Target, a DUF7660 domain-containing protein from Bacteroidaceae: MTMDCISKRIEEISSKKAFLAFLDELNSSFLKNSEEWENRTIDEFLNAMQSWIEDYSSSEFNDIDWGKVDYSLLARILYMGKIYE

Starting binder, a nanobody numbered sequentially along its chain: QVQLQESGGGLVQPGGSLRLSCAASGTSLSFKALGWYRQAPGKERELVASIGILGKTKYAESVEGRFTISRDNVKNTLYLQMNSLKPEDTAMYYCRDNMRNSWGQGTQVTVSS

Co-folded model of the target and the binder:
């Protein structure tokens, strides 16, 4: 798979139910296709989340309101744990 | 590595339109802050338009109202719709992943009568 189906739905995550479905799909992605993950250990995943938050929030291109965390933003942070180098 | 490939450039008369495309492989554009830049001969690259992760857009004053940046997450493609083209728009156009400083190879746009 060259296109990540999970990424297409993050904008739509606005409820607990949608967020739990996202988590299930993210976990399934690791179980089925871990070779597609840039970050495959817990420490790598957490470091990637932190690095992306720091990099994007401080960039001139930031369009996220970091004073307001909702389900969609939380899902984005988790997804960046998978793919951010 | 992100691989970015521009297309859609060409020769067009003043007042004409073109749509540039930037196809990505190896990554999803829906999580990227992206931009179109241009470089005319003898000049530095300049930002033409950008789109943030949430889809907020910004434009250079010289193109605002004429150019539209957009992203198609299904096709994993970034677009630049260019209307009312002027000779001053003649340049090599590049797409960029603004967070990783990754560039495409460029597509030439030439506006002349």
């Amino acid at each position: 798979m060259t296109m990540d189906c999970i990424s297409k739905r993050i904008e739509e995550i606005s409820s607990k139910k949608a967020f739990l479905a996202f988590l299930d799909e993210l976990n399934s992605s690791f179980l089925k296709n871990s070779e597609e993950w840039e970050n495959r250990t817990i420490d790598e995943f957490l470091n990637a989340m932190q690095s992306w938050i720091e990099d994007y929030s401080s960039s001139e291109f930031n369009d996220i309101d970091w004073g307001k965390v909702d389900y969609s933003l939380l899902a984005r942070i988790l997804y960046m744990g998978k793919i951010y180098e | 590595q992100v691989q970015l490939q521009e297309s859609g450039g060409g020769l067009v008369q003043p007042g004409g339109s073109l749509r540039l495309s930037c196809a990505a492989s190896g990554t999803s554009l829906s999580f990227k802050a992206l931009g179109w830049y241009r470089q005319a001969p003898g000049k530095e690259r300049e930002l033409v338009a950008s789109i943030g992760i949430l889809g907020k857009t910004k434009y250079a004053e010289s193109v605002e109202g004429r150019f539209t940046i957009s992203r198609d997450n299904v096709k994993n493609t970034l677009y630049l719709q260019m209307n009312s083209l002027k000779p001053e728009d003649t340049a090599m156009y590049y797409c960029r992943d603004n967070m990783r400083n990754s560039w495409g190879q460029g597509t030439q746009v030439t506006v002349s009568s």

The site combined helices and loops. In the binder's CDR1, Phe31 lay against target Ser7, Ile10, Tyr79 and Met80. In CDR2, Ile53 met target Trp52, Tyr56 and Arg76, while the loop's backbone hydrogen-bonded to target Tyr56 and Asp63. CDR3 reached target Asp55, Tyr56, Phe61 and Glu85. All structures and effects on binding described here were computed, and none was measured in a laboratory.

In trial 1, when serine 28 to threonine was put into the binder, predicted affinity held about level. Serine had grazed target Met3 and Ser7. Threonine settled against Met3, and binder Lys58 gained a hydrogen bond to the backbone of target Glu60, without evident benefit. The starting design was retained.

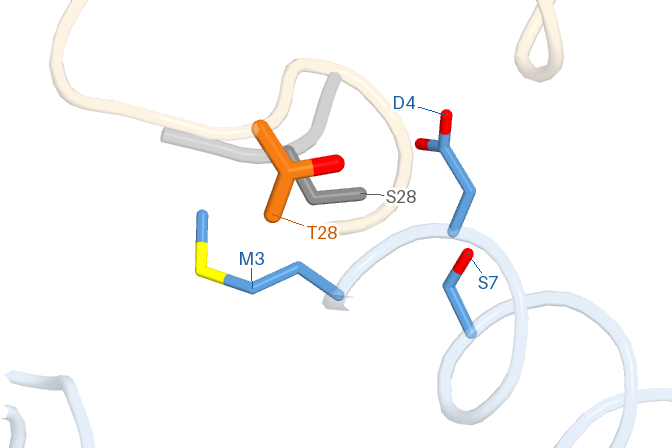
Serine 28 to threonine near target Met3, Asp4 and Ser7, with the old side chain gray, the new one orange and target residues blue. Only one of the repeated predictions is pictured each time, with dashes for its possible hydrogen bonds; a bond that most other predictions lack is treated as absent in the text.

Trial 2 changed serine 30 to tryptophan. Relative to the best design so far, predicted affinity was raised. Serine had only brushed target Ser7 and Arg76, whereas the indole lay across target Met3, Ser7, Ile10 and Tyr79. Covering this largely nonpolar patch probably outweighed binder Phe31's lost contact with Ser7. The change was carried forward.

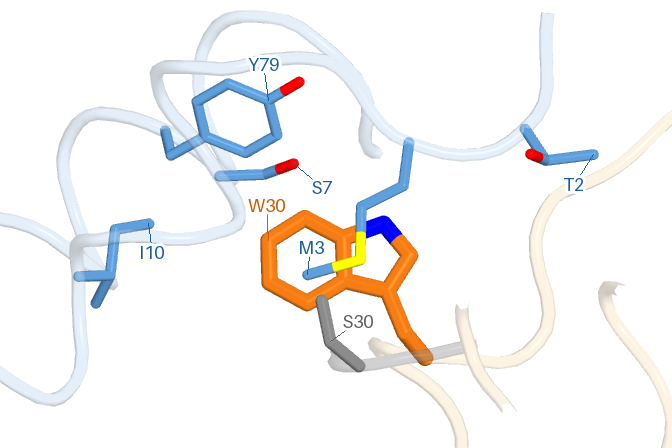
Serine 30 to tryptophan, with target Met3, Ser7, Ile10 and Tyr79.

Introduced together in trial 3, alanine 33 to methionine, isoleucine 53 to methionine and arginine 100 to aspartate produced a loss in predicted binding. Binder Met33 gained packing around target Tyr56 and Phe61, Met53 kept isoleucine's contacts, and Asp100 gave up a faint touch on target Glu85. Binder Gly55 and Lys56 lost their backbone hydrogen bonds to target Asp63, which may have cost more than the new packing returned. The changes were dropped.

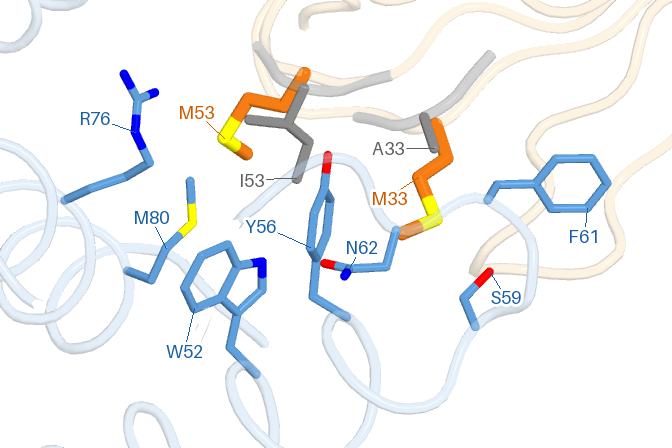
Isoleucine 53 to methionine and alanine 33 to methionine, with target Trp52, Tyr56, Phe61 and Arg76.

With glycine 52 to alanine, lysine 56 to threonine and methionine 99 to valine present in trial 4, the binder's modelled hold tightened. Binder Ala52 rested on target Asp63, which glycine had scarcely reached, and Thr56 added a hydrogen bond to the same aspartate. Binder Val99 kept methionine's contacts with target Asp55 and Tyr56. A closer fit around Asp63 was the plausible cause, though no change was isolated. All three were kept.

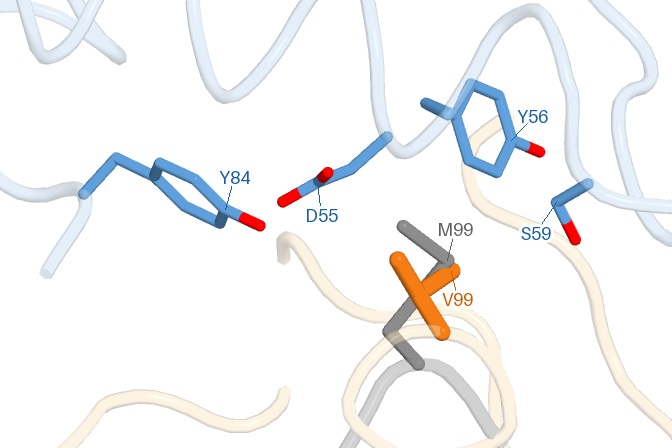
Methionine 99 to valine, with target Asp55, Tyr56, Ser59 and Tyr84.

In trial 5, threonine 56 to tyrosine and arginine 96 to tyrosine, compared with the best design so far, were predicted to reduce affinity sharply. The threonine had hydrogen-bonded to target Asp63, and the arginine had skimmed target Phe61. The variant could not be placed reliably on the target, so no new contacts explained the loss. Neither change was kept.

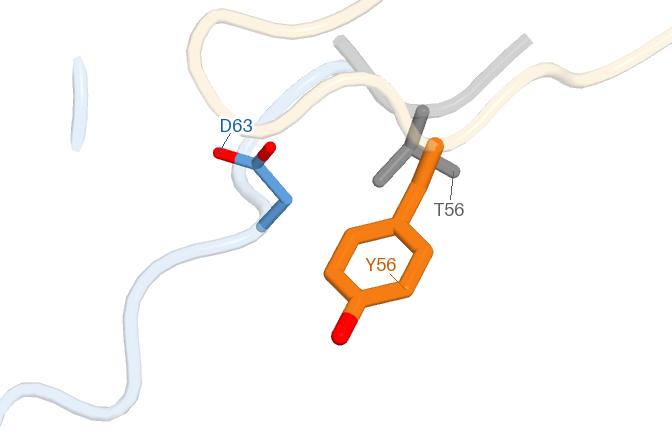
Threonine 56 to tyrosine, with target Asp63.

When serine 28 to proline and lysine 32 to leucine went into the binder in trial 6, predicted affinity rose. Where serine had hardly met target Met3, the proline ring sat against target Met3, Ser7 and Tyr79. Position 32 made no lasting contact before or after. Binder Gln1 and Trp30 gained backbone hydrogen bonds to target Glu85 and Arg76 respectively, and binder Asn76 reached Met3. Binder Phe31 left target Ile83, and Ile53 left target Arg76. These scattered shifts suggested a reseated interface, to which either change could have contributed. Both were carried forward.

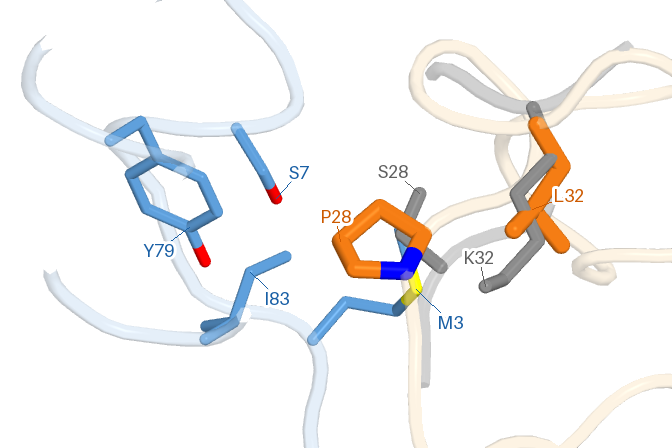
Serine 28 to proline and lysine 32 to leucine, with the old binder laid onto the new pose beside target Met3, Ser7, Tyr79 and Ile83.

Trial 7 combined glycine 26 to valine, serine 50 to phenylalanine and alanine 52 to histidine. Predicted affinity was greatly lowered. Binder Gly26 had grazed target Met1, while Ser50 and Ala52 had fitted against target Phe61 and Asp63. Rings may have crowded those close fits, but there was no dependable pose to confirm it. The set was discarded.

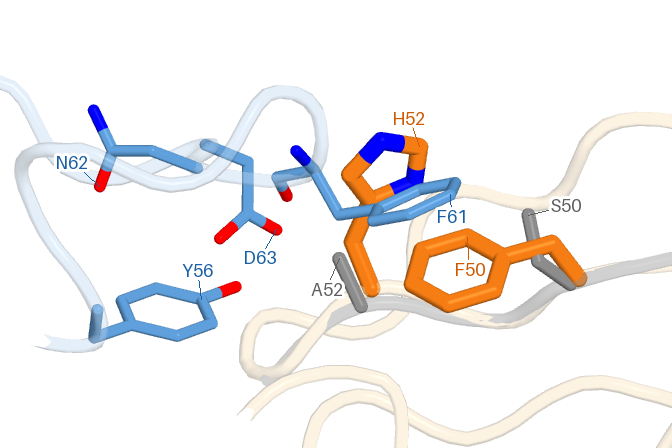
Alanine 52 to histidine and serine 50 to phenylalanine, with target Tyr56, Phe61 and Asp63.

Introduced in trial 8, isoleucine 53 to tyrosine and glycine 55 to arginine produced a large loss in computed binding. Binder Tyr53 traded target Trp52 for Ile64 and Arg76, and binder positions 55 and 56 lost their backbone hydrogen bonds to target Asp63. New polar links from binder Arg71 and Asn73 to target Glu11 apparently could not compensate. Both changes were dropped.

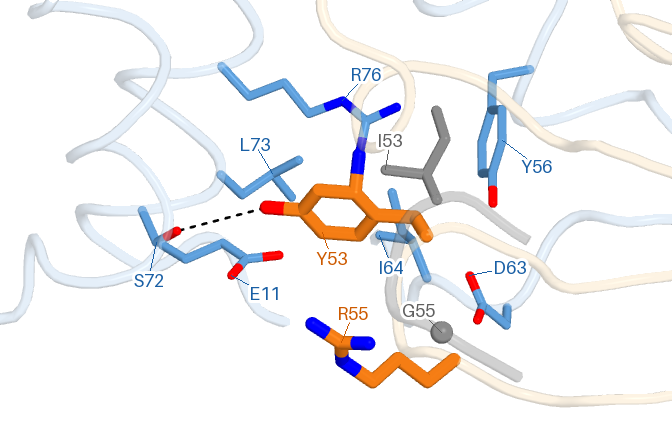
Isoleucine 53 to tyrosine and glycine 55 to arginine, with target Glu11, Tyr56, Asp63, Ile64 and Arg76.

With tryptophan 30 to arginine, isoleucine 53 to valine and threonine 56 to lysine present in trial 9, the predicted hold stayed about the same. Binder Trp30 by now lay against target Glu11. Arginine formed a salt bridge there and bonded to the backbone of target Ser7 and Lys8. Meanwhile, binder Val53 exchanged target Trp52 for Arg76, Lys56 lacked threonine's extra bond to target Asp63, and Pro28 left target Met3. Gains and losses may have cancelled, and nothing was adopted.

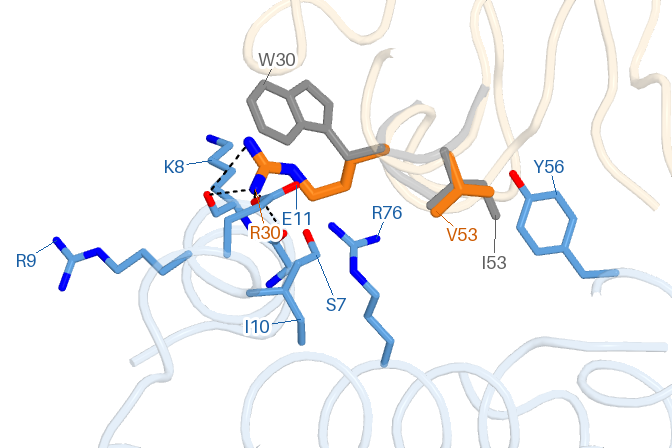
Tryptophan 30 to arginine and isoleucine 53 to valine, with target Ser7, Lys8, Glu11, Tyr56 and Arg76.

In trial 10, glycine 26 to arginine and threonine 56 to serine were predicted to roughly preserve affinity. Binder Arg26 found no stable partner in place of glycine's slight contact with target Met1. Binder Ser56 lost threonine's packing but kept the hydrogen bonding to target Asp63, suggesting the methyl group was dispensable. The best design so far stood.

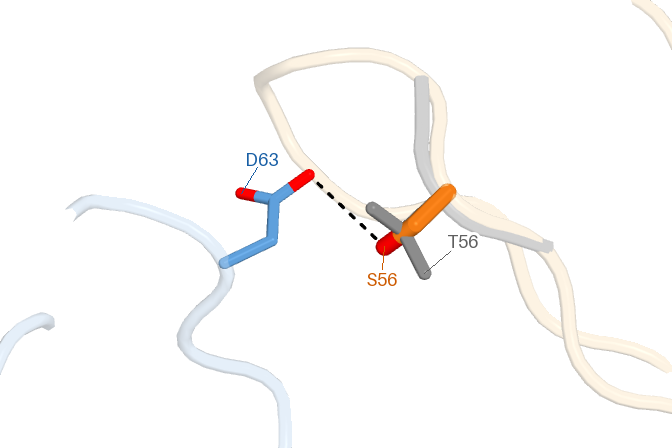
Threonine 56 to serine, with target Asp63.

When trial 11 put alanine 52 to serine and lysine 58 to proline into the binder, predicted affinity fell steeply. Binder Ser52 replaced packing with a hydrogen bond to target Asp63, but Leu54 and Gly55 of the binder lost their backbone bonds to it. Proline gave up lysine's faint contact with target Glu60 and, lacking an amide hydrogen, may have distorted the strand supporting CDR2. Either change could have been responsible, and neither was kept.

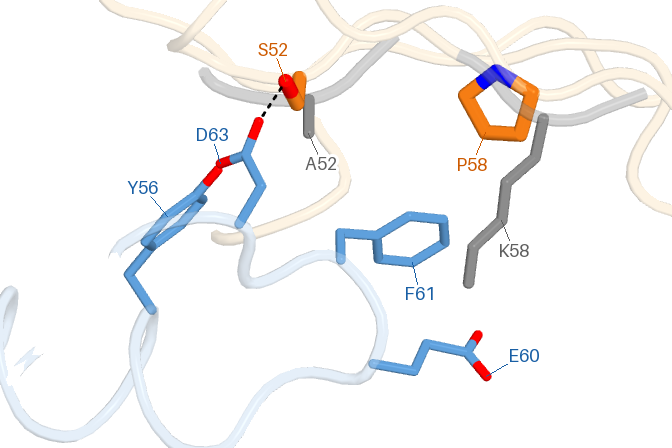
Alanine 52 to serine and lysine 58 to proline, with target Glu60, Phe61 and Asp63.

Trial 12 combined phenylalanine 31 to tyrosine, valine 99 to phenylalanine and arginine 100 to asparagine. Modelled affinity was much lowered. Binder Tyr31 lost target Ser7 and brought a hydroxyl to a mostly nonpolar patch. Binder Asn100 lost arginine's bond to the target Glu85 backbone and most of its contact with target Tyr84, while binder Ser50 left target Phe61. These costs perhaps outweighed binder Phe99's spread from target Tyr56 onto Asp55, Ser59 and Tyr84. The set was dropped.

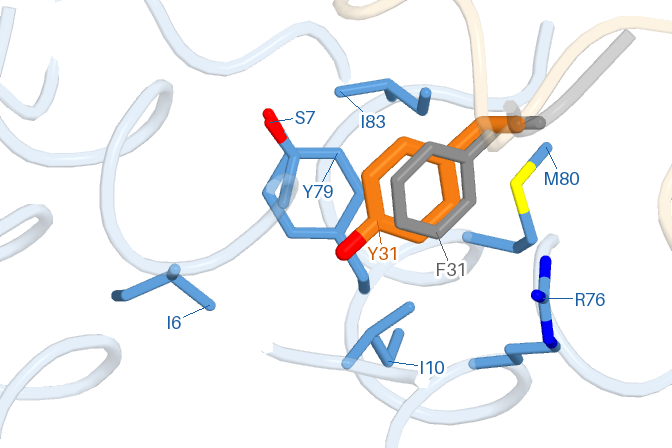
Phenylalanine 31 to tyrosine, with target Ser7, Ile10, Arg76, Tyr79 and Met80.

Introduced in trial 13, alanine 33 to proline and isoleucine 53 to valine produced a loss in predicted binding. Proline pressed closer than alanine to target Tyr56 and Phe61, and valine again swapped target Trp52 for Arg76. CDR1 gained other packing, but binder Trp30 and Arg100 lost hydrogen bonds to target Arg76 and Glu85, and binder Val99 left target Tyr56. The trade seemed unfavorable, and neither change was retained.

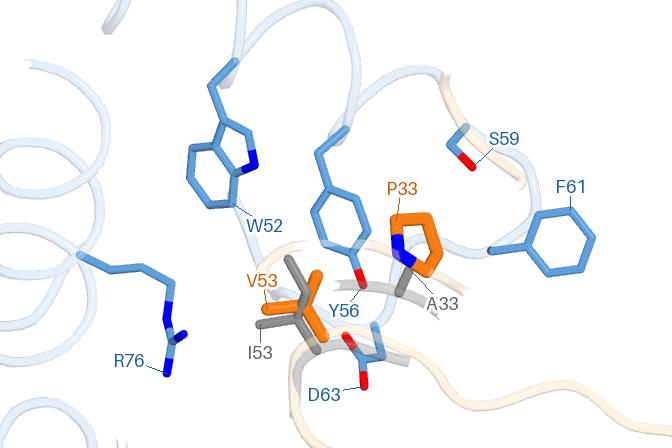
Isoleucine 53 to valine and alanine 33 to proline, with target Trp52, Tyr56, Phe61 and Arg76.

With asparagine 101 to glycine present in trial 14, the binder's computed hold was essentially unchanged. Neither residue steadily engaged the target, and the best design so far stood.

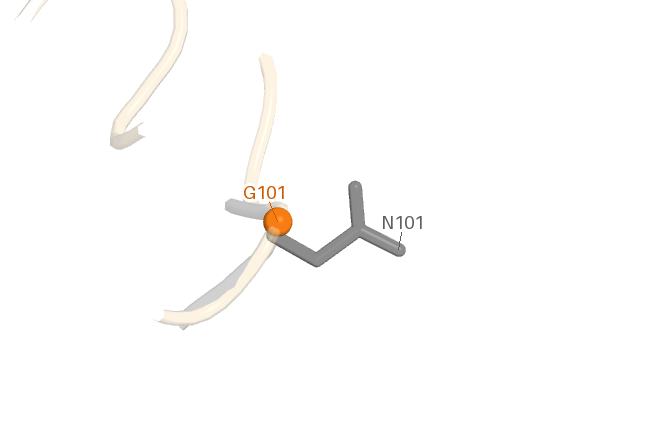
Asparagine 101 to glycine, with no target residue close enough to draw.

In trial 15, alanine 33 to methionine, leucine 54 to valine and glycine 55 to methionine were predicted to reduce affinity severely. Binder Ala33 had lightly touched target Tyr56 and Phe61, and the backbone at binder positions 54 and 55 had bonded to target Asp63. That turn may have been disturbed, but no trustworthy pose emerged to show it. The changes were discarded.

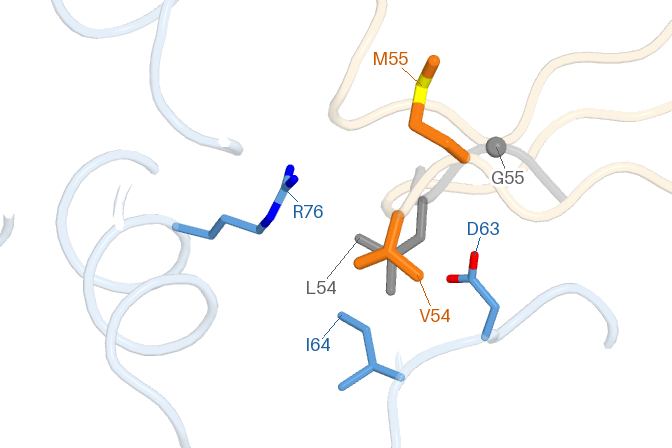
Leucine 54 to valine and glycine 55 to methionine, with target Asp63, Ile64 and Arg76.

When tryptophan 30 to glutamine, leucine 54 to alanine and glycine 55 to tyrosine went in for trial 16, predicted affinity fell. Backbone bonding to target Asp63 survived, and binder Gln30 and Tyr55 added hydrogen bonds to target Ser7 and Glu11. However, tryptophan's packing against target Glu11 and leucine's against target Ile64 were gone, a possible source of the decline. Nothing was carried forward.

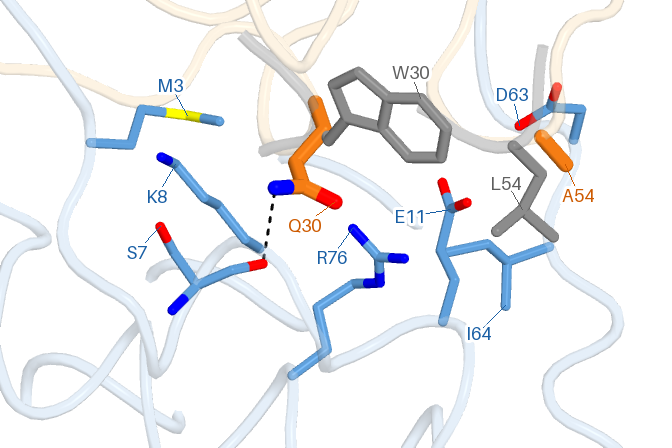
Tryptophan 30 to glutamine and leucine 54 to alanine, with target Ser7, Glu11, Asp63 and Ile64.

Trial 17 combined phenylalanine 31 to glutamate, threonine 56 to methionine and lysine 58 to tyrosine. Predicted affinity was sharply lowered. Binder Glu31 formed a salt bridge with target Arg76 but left target Ser7 and Ile10, and placing a charge beside target Tyr79, Met80 and Ile83 was probably costly. Binder Met56 lacked threonine's extra bond to target Asp63, Tyr58 had no consistent partner, and Trp30 and Arg100 lost their hydrogen bonds. The set was dropped.

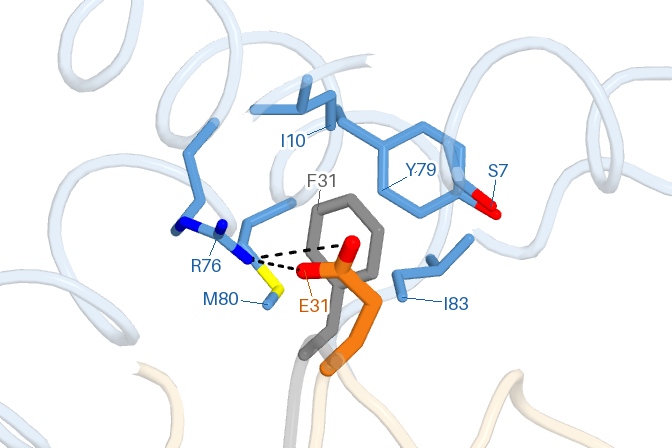
Phenylalanine 31 to glutamate, with target Ile10, Arg76, Tyr79, Met80 and Ile83.

Introduced in trial 18, tryptophan 30 to lysine, isoleucine 53 to asparagine and glycine 55 to serine produced a loss in modelled binding. Binder Lys30 paired with target Glu11 but lost the backbone bond to target Arg76. Binder Asn53 gained hydrogen bonds to target Asp63 and Arg76 while leaving target Trp52, and binder Ser55 lost glycine's bond to Asp63. The new polar contacts apparently did not repay the losses, and none of the changes was kept.

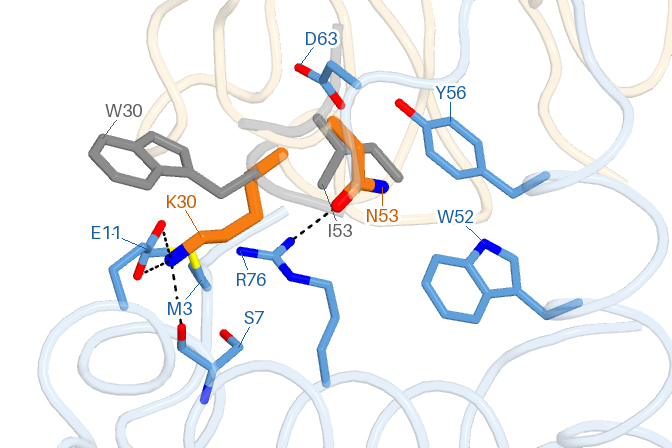
Isoleucine 53 to asparagine and tryptophan 30 to lysine, with target Glu11, Trp52, Asp63 and Arg76.

The best design overall came from trial 6: QVQLQESGGGLVQPGGSLRLSCAASGTPLWFLALGWYRQAPGKERELVASIAILGTTKYAESVEGRFTISRDNVKNTLYLQMNSLKPEDTAMYYCRDNVRNSWGQGTQVTVSS

It carried Pro28, Trp30, Leu32, Ala52, Thr56 and Val99 and was predicted to bind far better than the start, with moderate confidence in the modelled interface.

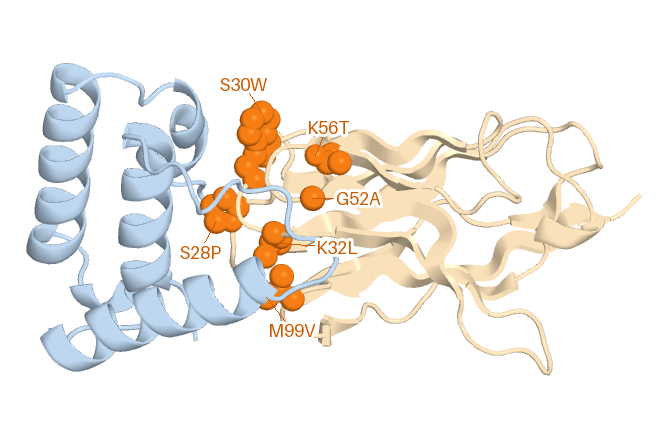
The whole final complex, with the target pale blue, the binder pale orange and side chains that differ from the start as orange spheres.

The predictions favored a CDR2 wrapped around target Asp63, with backbone hydrogen bonds from binder positions 54 to 56. That arrangement went with small residues at 50 and 52, isoleucine at 53 against target Trp52 and Tyr56, leucine at 54 against target Ile64, glycine at 55, and threonine or serine at 56. In CDR1 they favored phenylalanine at 31 on the nonpolar helical patch, proline at 28 together with leucine at 32, and tryptophan at 30, the only gain traced to a single change. Arginine at 30 was tolerated in one combination. In CDR3, Asn98 met target Phe61, Val99 covered target Tyr56, and the long Arg100 reached target Tyr84 and Glu85.

The predictions disfavored replacing binder Gly55 or Ala33, adding polarity at 31, placing rings at 50, 52, 53 or 56, and putting proline at 58, although each warning rested on combined changes. Extra contacts elsewhere never rescued a design that had lost backbone bonding from binder positions 54 to 56 to target Asp63.